The target is a ubiquitin-like domain-containing protein from Roseburia, and the sequence used here may be just one domain of it.

Target sequence: MEEKVVVEFINDMKQTHVDLEIPLEITANDLVLALNEAYGLGMDTDNIFSCYLVAENPIAFLRGNKTLKEFGIRNGSYIIYRRA

Starting design, a 94-residue minibinder: DKLIEEFRKALKKIAEILSRFLKKNGGKFKRRVIVLPRFPAPESKEELKKLLEILEKFKEELEKEFPNIKIYFIIIFEENGGFYIVAIFTEKEQ

Here is the predicted structure of the unmutated complex.
Amino acid sequence: MEEKVVVEFINDMKQTHVDLEIPLEITANDLVLALNEAYGLGMDTDNIFSCYLVAENPIAFLRGNKTLKEFGIRNGSYIIYRRA
Amino acid sequence: DKLIEEFRKALKKIAEILSRFLKKNGGKFKRRVIVLPRFPAPESKEELKKLLEILEKFKEELEKEFPNIKIYFIIIFEENGGFYIVAIFTEKEQ
């Protein structure tokens, strides 16, 4: 069974919130690509290892090939898009 | 049950897109993200549960058909109760 959590995605640029159900087995890069595609965030994904999202609970920069589980993402985490 | 039927149709279309993509690229596959159209809010908790069960079964079936592919779903819940699904397809690392 795949481990999943519910987190809040905050687009700080638009001041909008949504709840996400996400699988913990995906990587930070997977999440960046998915949210960028879903919301047209305008990230330069040709340079994916320089793209990130901010996490809270715990505090982390979500980038690279580590899984969300490895970052400690859990139910009630925040995932935040901010201008870099 | 219109929502359930629309949901099944959307998932079937994902399978067709993936199949065509793999045939054109000789089975090579790095990563692809597909965003499904927005669905209206489920009418009940029971309907939501059924949608989630359908999604899990679809993942299992598709991974059996394409054993070199990992499939993940992100579900986005909007404040009005509607939702989106983002499908992530990645090639398994050997």

The site on the target comprises a strand running from His17 to Pro23, a loop carrying Glu25 and Ile26, and a helical face from Asn29 to Tyr39, with Glu2 and Lys4 at one edge. The binder pairs its second strand with the target's strand and lays its sheet against the helix. All structures and outcomes here come from prediction, and none has been measured in an experiment.

## Candidate 1: position 52

The swap is p.Leu52Lys, in the binder's second helix, where the leucine has no consistent contact with the target. Predicted binding is improved. Lys52 forms a salt bridge with target Glu21, so the gain probably comes from placing a long, positive side chain within reach of that acid. The swap is carried forward.

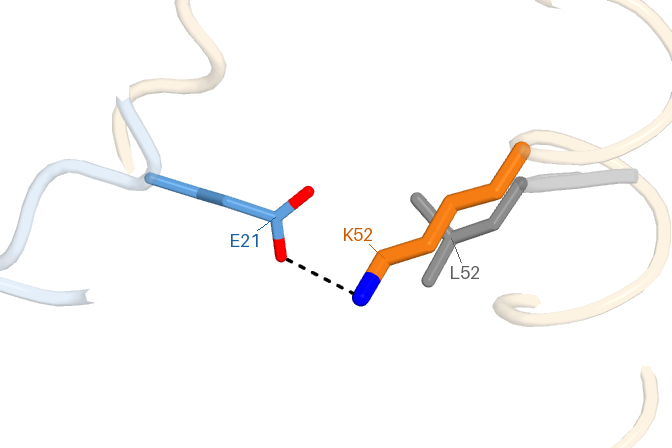
Close-up of p.Leu52Lys with target Glu21, showing the old side chain in gray, the new one in orange and the target in blue. Only one of the repeated predictions is pictured each time, with dashes for its possible hydrogen bonds; a bond that most other predictions lack is treated as absent in the text.

## Candidate 2: positions 33 and 90

This candidate carries p.Val33Ile/p.Thr90Lys. Val33, in the binder's first strand, rests against target Leu33, Ala34 and Glu37, while Thr90, in the third, only grazes target Asp30.

It scores above the best design so far, and both swaps are kept. Ile33 meets the same partners as the valine. Lys90 lies against target Asp30 and forms a salt bridge with it, while binder Ile88 loses touch with that residue. Charge pairing and fuller packing are both plausible contributors, and neither swap is tested alone.

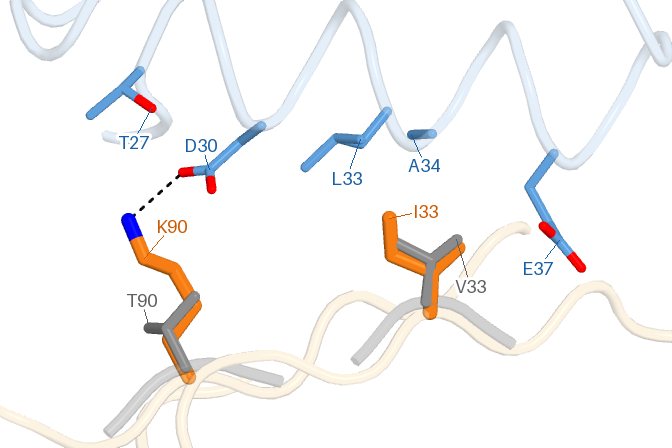
The p.Val33Ile/p.Thr90Lys swaps with target Thr27, Asp30, Leu33, Ala34 and Glu37.

## Candidate 3: position 59

In the binder's second helix, p.Lys59Tyr replaces a lysine that brushes target Glu2. The result is a predicted loss. Tyr59 is just as marginal a contact, and binder Glu56 no longer sits close to the like-charged Glu2, which ought to help. The contacts therefore do not explain the loss, though removing a positive charge near an acid may matter. Lys59 stays.

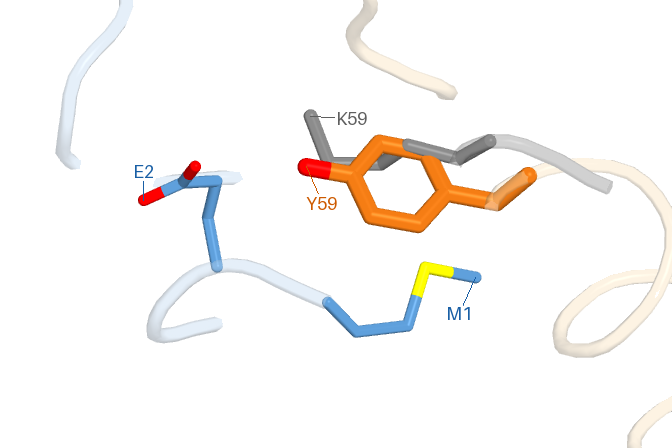
The p.Lys59Tyr swap near target Met1 and Glu2.

## Candidate 4: position 84

The swap p.Tyr84Phe removes the hydroxyl from a third-strand binder residue that has no lasting contact with the target. It is predicted to be advantageous. Phe84 settles against target Ala38 and Tyr39, and binder Glu79 gains a hydrogen bond to target His17. Without its polar tip, the ring probably fits this hydrophobic end of the helix more easily. Phe84 joins the best design so far.

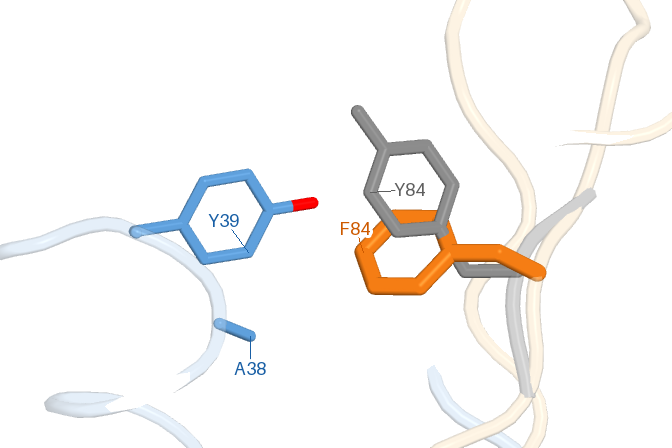
The p.Tyr84Phe swap with target Ala38 and Tyr39.

## Candidate 5: positions 73 and 88

Here the swaps are p.Phe73His/p.Ile88Asn. Phe73, in the binder's second strand, lightly touches target Glu21 and Pro23, and Ile88, in the third, sits against target Ile26 and Ala34.

Predicted binding is reduced, and neither is kept. His73 makes only glancing contacts, Asn88 merely skims target Asp30, and binder Tyr72 loses target Glu2 and Pro23. A polar amide is probably a poor substitute on the hydrophobic Ile26 and Ala34 surface, but the histidine may share the cost.

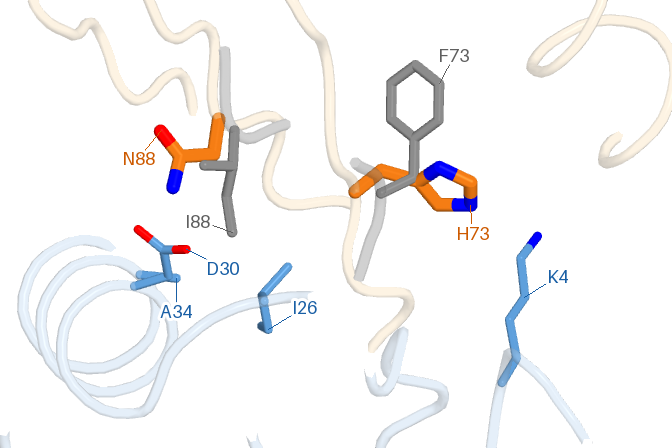
The p.Phe73His/p.Ile88Asn swaps with target Lys4, Ile26, Asp30 and Ala34.

## Candidate 6: position 79

The swap p.Glu79Pro alters a binder loop residue that hydrogen-bonds to target His17. Predicted binding is unchanged. Pro79 just reaches target His17 and Val18 and cannot make that bond, which suggests the bond contributes little. With no gain, Glu79 stays.

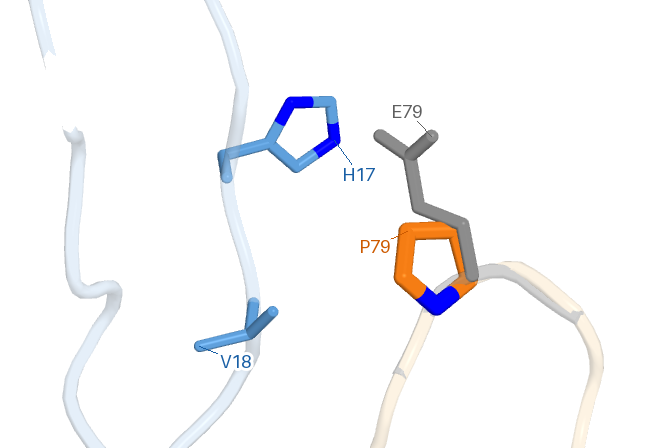
The p.Glu79Pro swap with target His17 and Val18.

## Candidate 7: position 65

With p.Glu65Lys, a charge is reversed in the binder's second helix, at a residue that does not engage the target. The candidate scores level with the best design so far and is set aside. Lys65 finds no partner either, so its charge is probably too remote to matter.

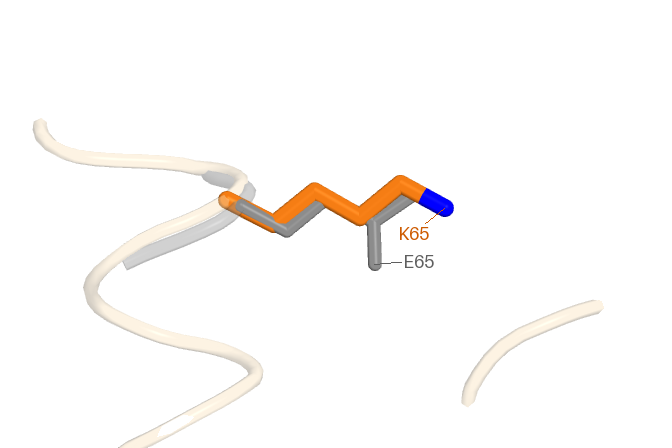
The p.Glu65Lys swap, with no target residue close enough to draw.

## Candidate 8: position 32

The swap p.Arg32Ala shortens a first-strand binder residue that has no regular target contact. It is predicted to be tolerated, but is not adopted. Ala32 also stays clear of the target. Side chains alternate sides along a strand, so this one likely points away while its neighbours at 31 and 33 face the target helix.

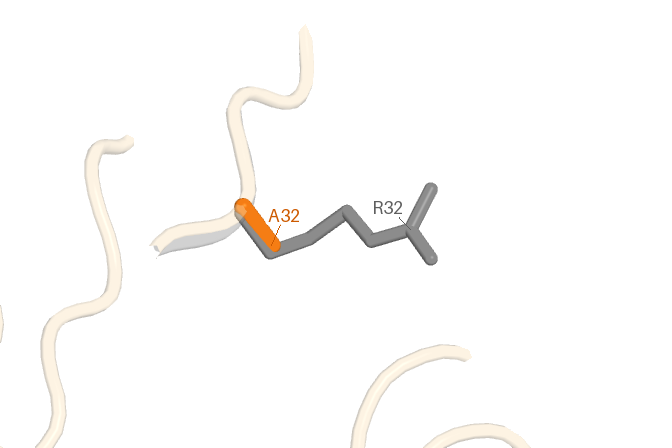
The p.Arg32Ala swap, with no target residue in range.

## Candidate 9: positions 19 and 79

In p.Ser19Lys/p.Glu79Pro, the binder's first-helix serine is off the interface and its loop glutamate bonds to target His17. There is neither a predicted gain nor a predicted loss, and the pair is dropped. Lys19 does not engage the target, and Pro79 again brushes target His17 and Val18, consistent with a dispensable hydrogen bond.

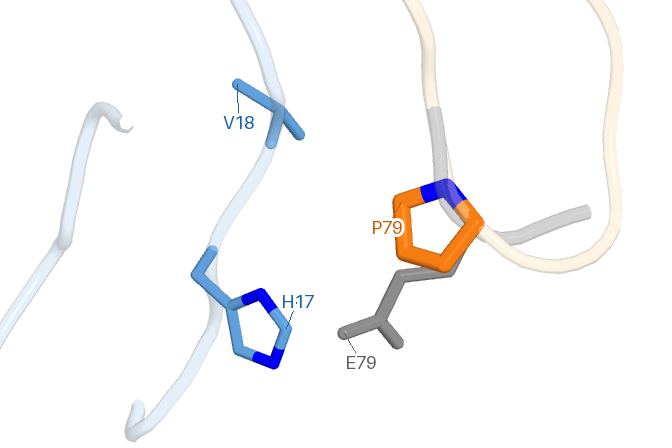
The p.Glu79Pro swap of this pair, beside target His17 and Val18.

## Candidate 10: positions 17 and 30

The swaps p.Ile17Val/p.Lys30Glu fall in the binder's first helix and a loop, and neither original residue holds a contact with the target. Predicted binding stays about the same. Val17 and Glu30 are equally uninvolved, which probably explains why they go unnoticed. Neither is carried forward.

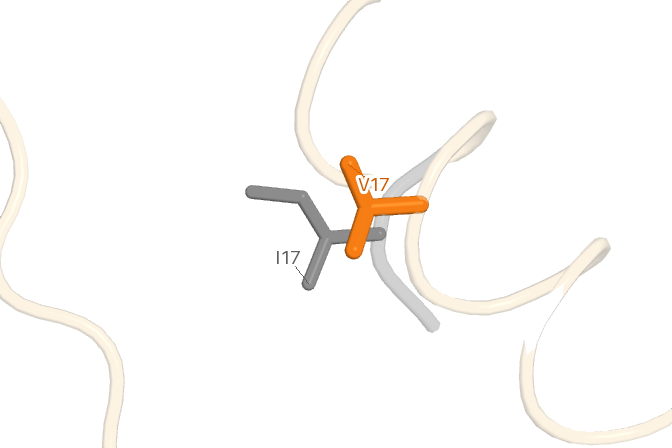
The p.Ile17Val swap, with no target residue near enough to show.

## Candidate 11: positions 61 and 79

This candidate combines p.Glu61Lys/p.Glu79Pro. Binder Glu61, in the second helix, has no target partner, while Glu79 has its bond to target His17. The pair is predicted to be tolerated and is not kept. Lys61 makes no lasting contact, and Pro79 sits loosely by target His17 and Val18. Extra positive charge appears to offer little without an acid in reach.

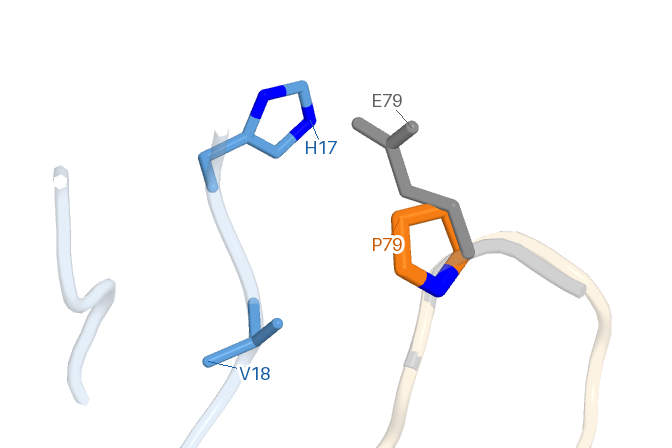
The p.Glu79Pro swap of this candidate with target His17 and Val18.

## Candidate 12: position 33

The swap p.Ile33Leu moves the branch point of the binder side chain that covers target Leu33, Ala34 and Glu37. Predicted binding is essentially unchanged, so Ile33 stays.

The new leucine keeps target Leu33 and Ala34 but lets go of Glu37. Binder Ile74 gains contact with target Ile26, while binder Val35 loses target Ala38 and binder Ile88 loses target Ala34. This surface seems able to accommodate either aliphatic shape through small rearrangements.

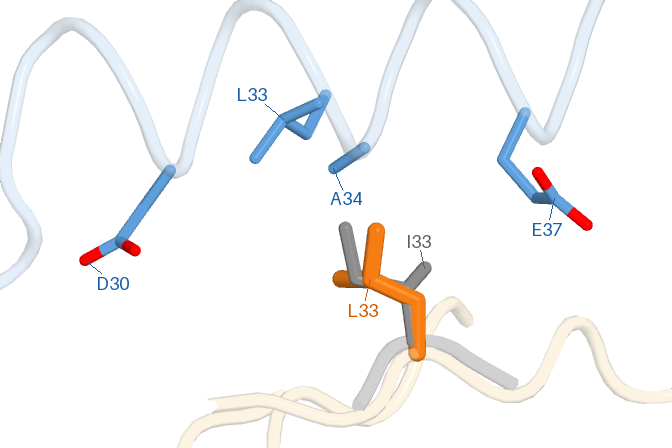
The p.Ile33Leu swap with target Asp30, Leu33, Ala34 and Glu37.

## Candidate 13: positions 35 and 78

The swaps are p.Val35Tyr/p.Glu78Leu. Val35, in the binder's first strand, lies against target Glu37 and Ala38, and Glu78, in the second, hydrogen-bonds to target Tyr39.

A large predicted loss follows, and both are discarded. Tyr35 retains only Glu37, and Leu78 has no stable contact. Binder Phe84 also loses target Tyr39, and binder Glu79 loses target His17. The bulky ring may crowd the helix, the missing bond to Tyr39 may loosen this end of the interface, or both.

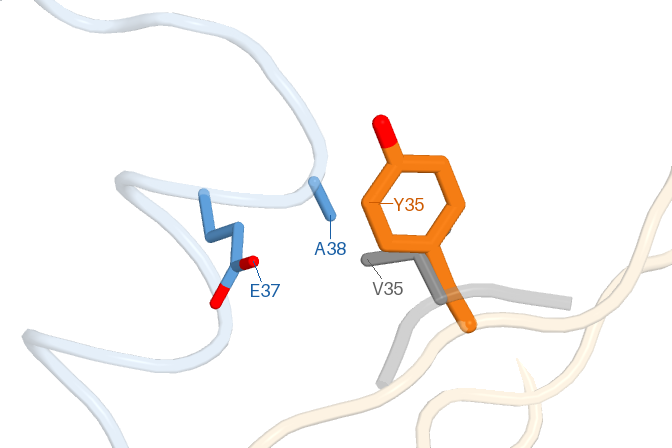
The p.Val35Tyr swap with target Glu37 and Ala38.

## Candidate 14: positions 77 and 79

In p.Phe77Tyr/p.Glu79Ser, the binder's second-strand phenylalanine rests on target Asp19 and pairs with its backbone, and the glutamate bonds to target His17. The candidate scores about even with the best design so far and is not adopted. Tyr77 preserves the Asp19 contacts and adds a hydrogen bond to target Glu21, while Ser79 only grazes His17. The changes could cancel, or each could be minor.

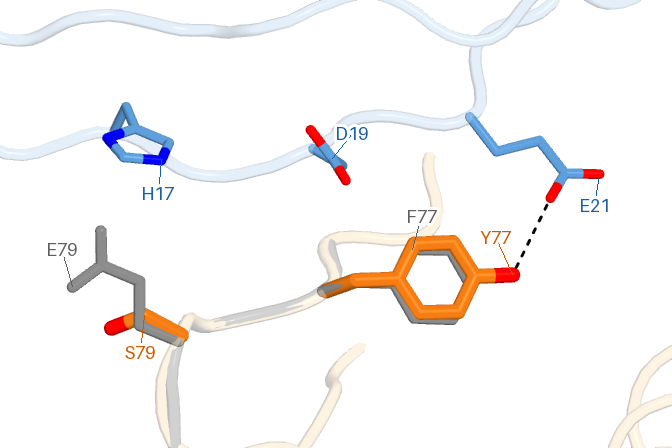
The p.Phe77Tyr/p.Glu79Ser swaps with target His17, Asp19 and Glu21.

## Candidate 15: positions 56 and 73

This candidate carries p.Glu56Arg/p.Phe73Asp. Glu56, in the binder's second helix, forms a salt bridge with target Lys4, and binder Phe73 skims target Glu21 and Pro23.

The pair is predicted to be severely damaging and is dropped. The binder can no longer be placed reliably on the target, so new contacts cannot be read. Arg56 might repel Lys4, while Asp73 might repel Glu21 or weaken the binder's fold by replacing a hydrophobic ring.

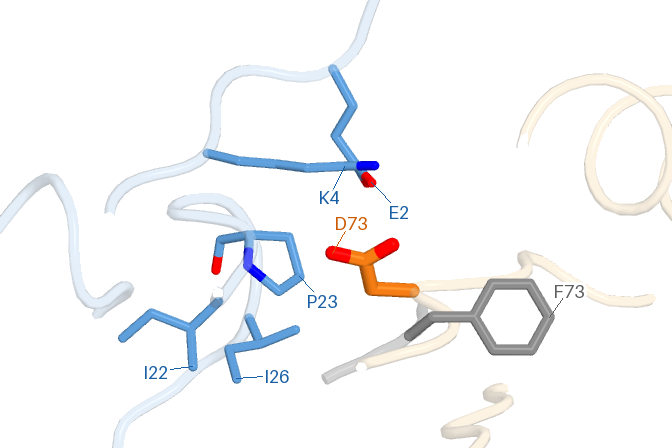
The p.Phe73Asp swap, laid onto the earlier design's pose, with target Glu2, Lys4, Ile22, Pro23 and Ile26.

## Candidate 16: positions 56 and 76

The swaps p.Glu56Arg/p.Ile76Lys alter the binder's partner for target Lys4 and a second-strand isoleucine nestled against target Val18, Leu20 and Tyr39. This candidate scores far below the best design so far, and neither swap is kept.

Arg56 has no persistent contact. Lys76 meets the same residues as the isoleucine but brings a charge into a hydrophobic patch, which is probably costly. Binder Phe84 loses target Tyr39, and binder Glu79 loses target His17. Both candidates with Arg56 show large predicted losses, but neither isolates it.

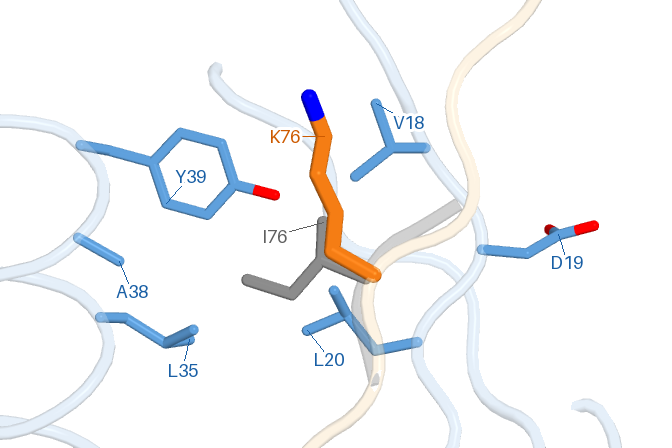
The p.Ile76Lys swap with target Val18, Asp19, Leu20, Leu35, Ala38 and Tyr39.

## Candidate 17: position 70

In the binder's second strand, p.Lys70His replaces a lysine in slight contact with target Glu2 and Glu25. Predicted binding holds steady. His70 engages neither acid, suggesting that those fringe contacts are worth little. The swap is not retained.

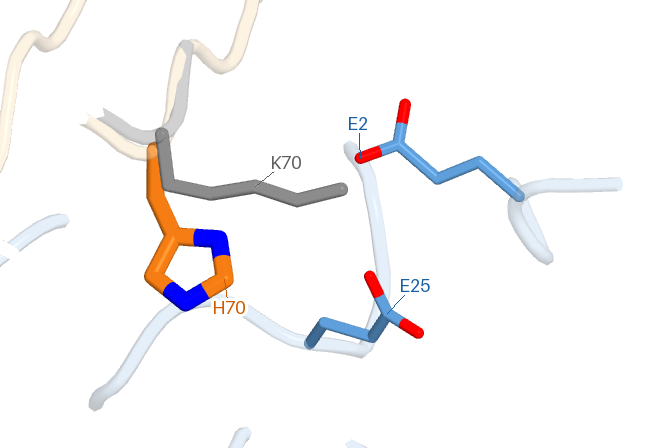
The p.Lys70His swap near target Glu2 and Glu25.

## Candidate 18: position 77

Here p.Phe77Tyr stands alone, at the binder residue that meets target Asp19 through both ring and backbone. It is predicted to be tolerated, with no gain, so Phe77 stays. Tyr77 keeps those contacts and again bonds to target Glu21, while binder Tyr72 loses target Glu2. The added hydrogen bond may do little more than replace bonds to water.

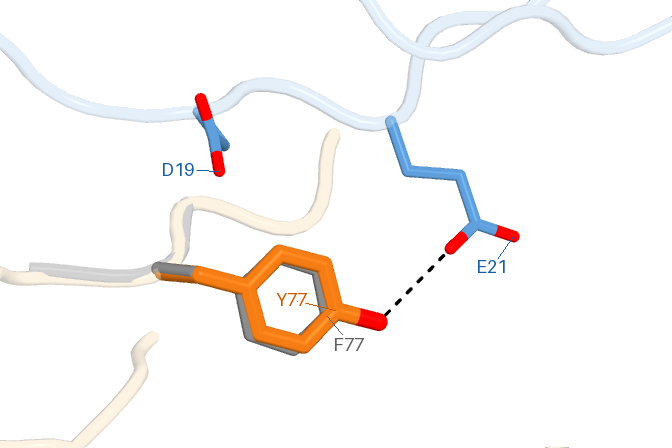
The p.Phe77Tyr swap with target Asp19 and Glu21.

## Candidate 19: positions 72 and 84

The swaps p.Tyr72Ile/p.Phe84Met replace two binder rings. Tyr72, in the second strand, spans target Glu2, Pro23, Glu25 and Ile26, and Phe84 covers target Ala38 and Tyr39.

Predicted binding is reduced, and the pair is set aside. Ile72 holds only Pro23 and Ile26, Met84 holds only Tyr39, and binder Ile88 loses target Ile26. Binder Lys70 gains packing and a salt bridge with target Glu25, apparently too little to compensate. Thinner coverage is the likely cause, though it cannot be assigned to either swap.

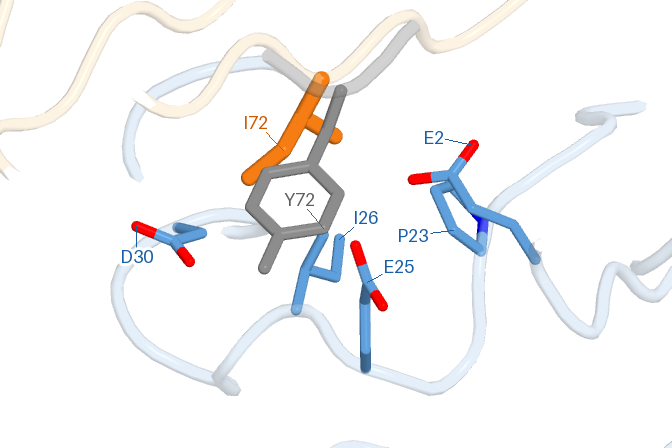
The p.Tyr72Ile swap with target Glu2, Pro23, Glu25, Ile26 and Asp30.

## The overall best design

Candidate 4, which carries p.Val33Ile/p.Leu52Lys/p.Tyr84Phe/p.Thr90Lys, is the overall best. It scores far above the starting design, and its interface is predicted with confidence.

Final sequence: DKLIEEFRKALKKIAEILSRFLKKNGGKFKRRIIVLPRFPAPESKEELKKLKEILEKFKEELEKEFPNIKIYFIIIFEENGGFFIVAIFKEKEQ

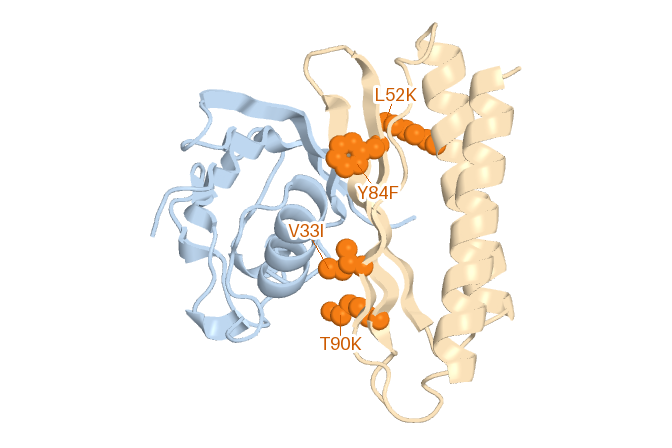
The whole final complex, with the target in pale blue, the binder in pale orange and the side chains that differ from the start as orange spheres.

## What this target wants from a binder

The predictions favor a paired strand backed by hydrophobic side chains. Binder Ile75 and Phe77 make backbone hydrogen bonds to target Glu21 and Asp19, while binder Ile74 meets target Ile22 and binder Ile76 covers target Val18, Leu20 and Tyr39. Compact aliphatic residues at binder positions 33, 35, 86 and 88 suit the target helix and nearby Ile26. Rings are favored at either end: binder Tyr72 over target Pro23 and Ile26, and binder Phe84, in preference to tyrosine, over target Ala38 and Tyr39.

Around this core, the predictions favor matched polar partners. Binder Lys52 pairs with target Glu21, binder Arg31 and Lys90 with target Asp30, binder Glu56 with target Lys4, and binder Glu78 with target Tyr39. Position 79 and the tested positions away from the interface are permissive.

Tyrosine in place of binder Lys59 is disfavored on its own. The other warnings come from paired swaps and are less certain: polar or charged residues at binder positions 73, 76 and 88, a bulky ring at 35, arginine at 56, leucine at 78, and the loss of the rings at 72 and 84.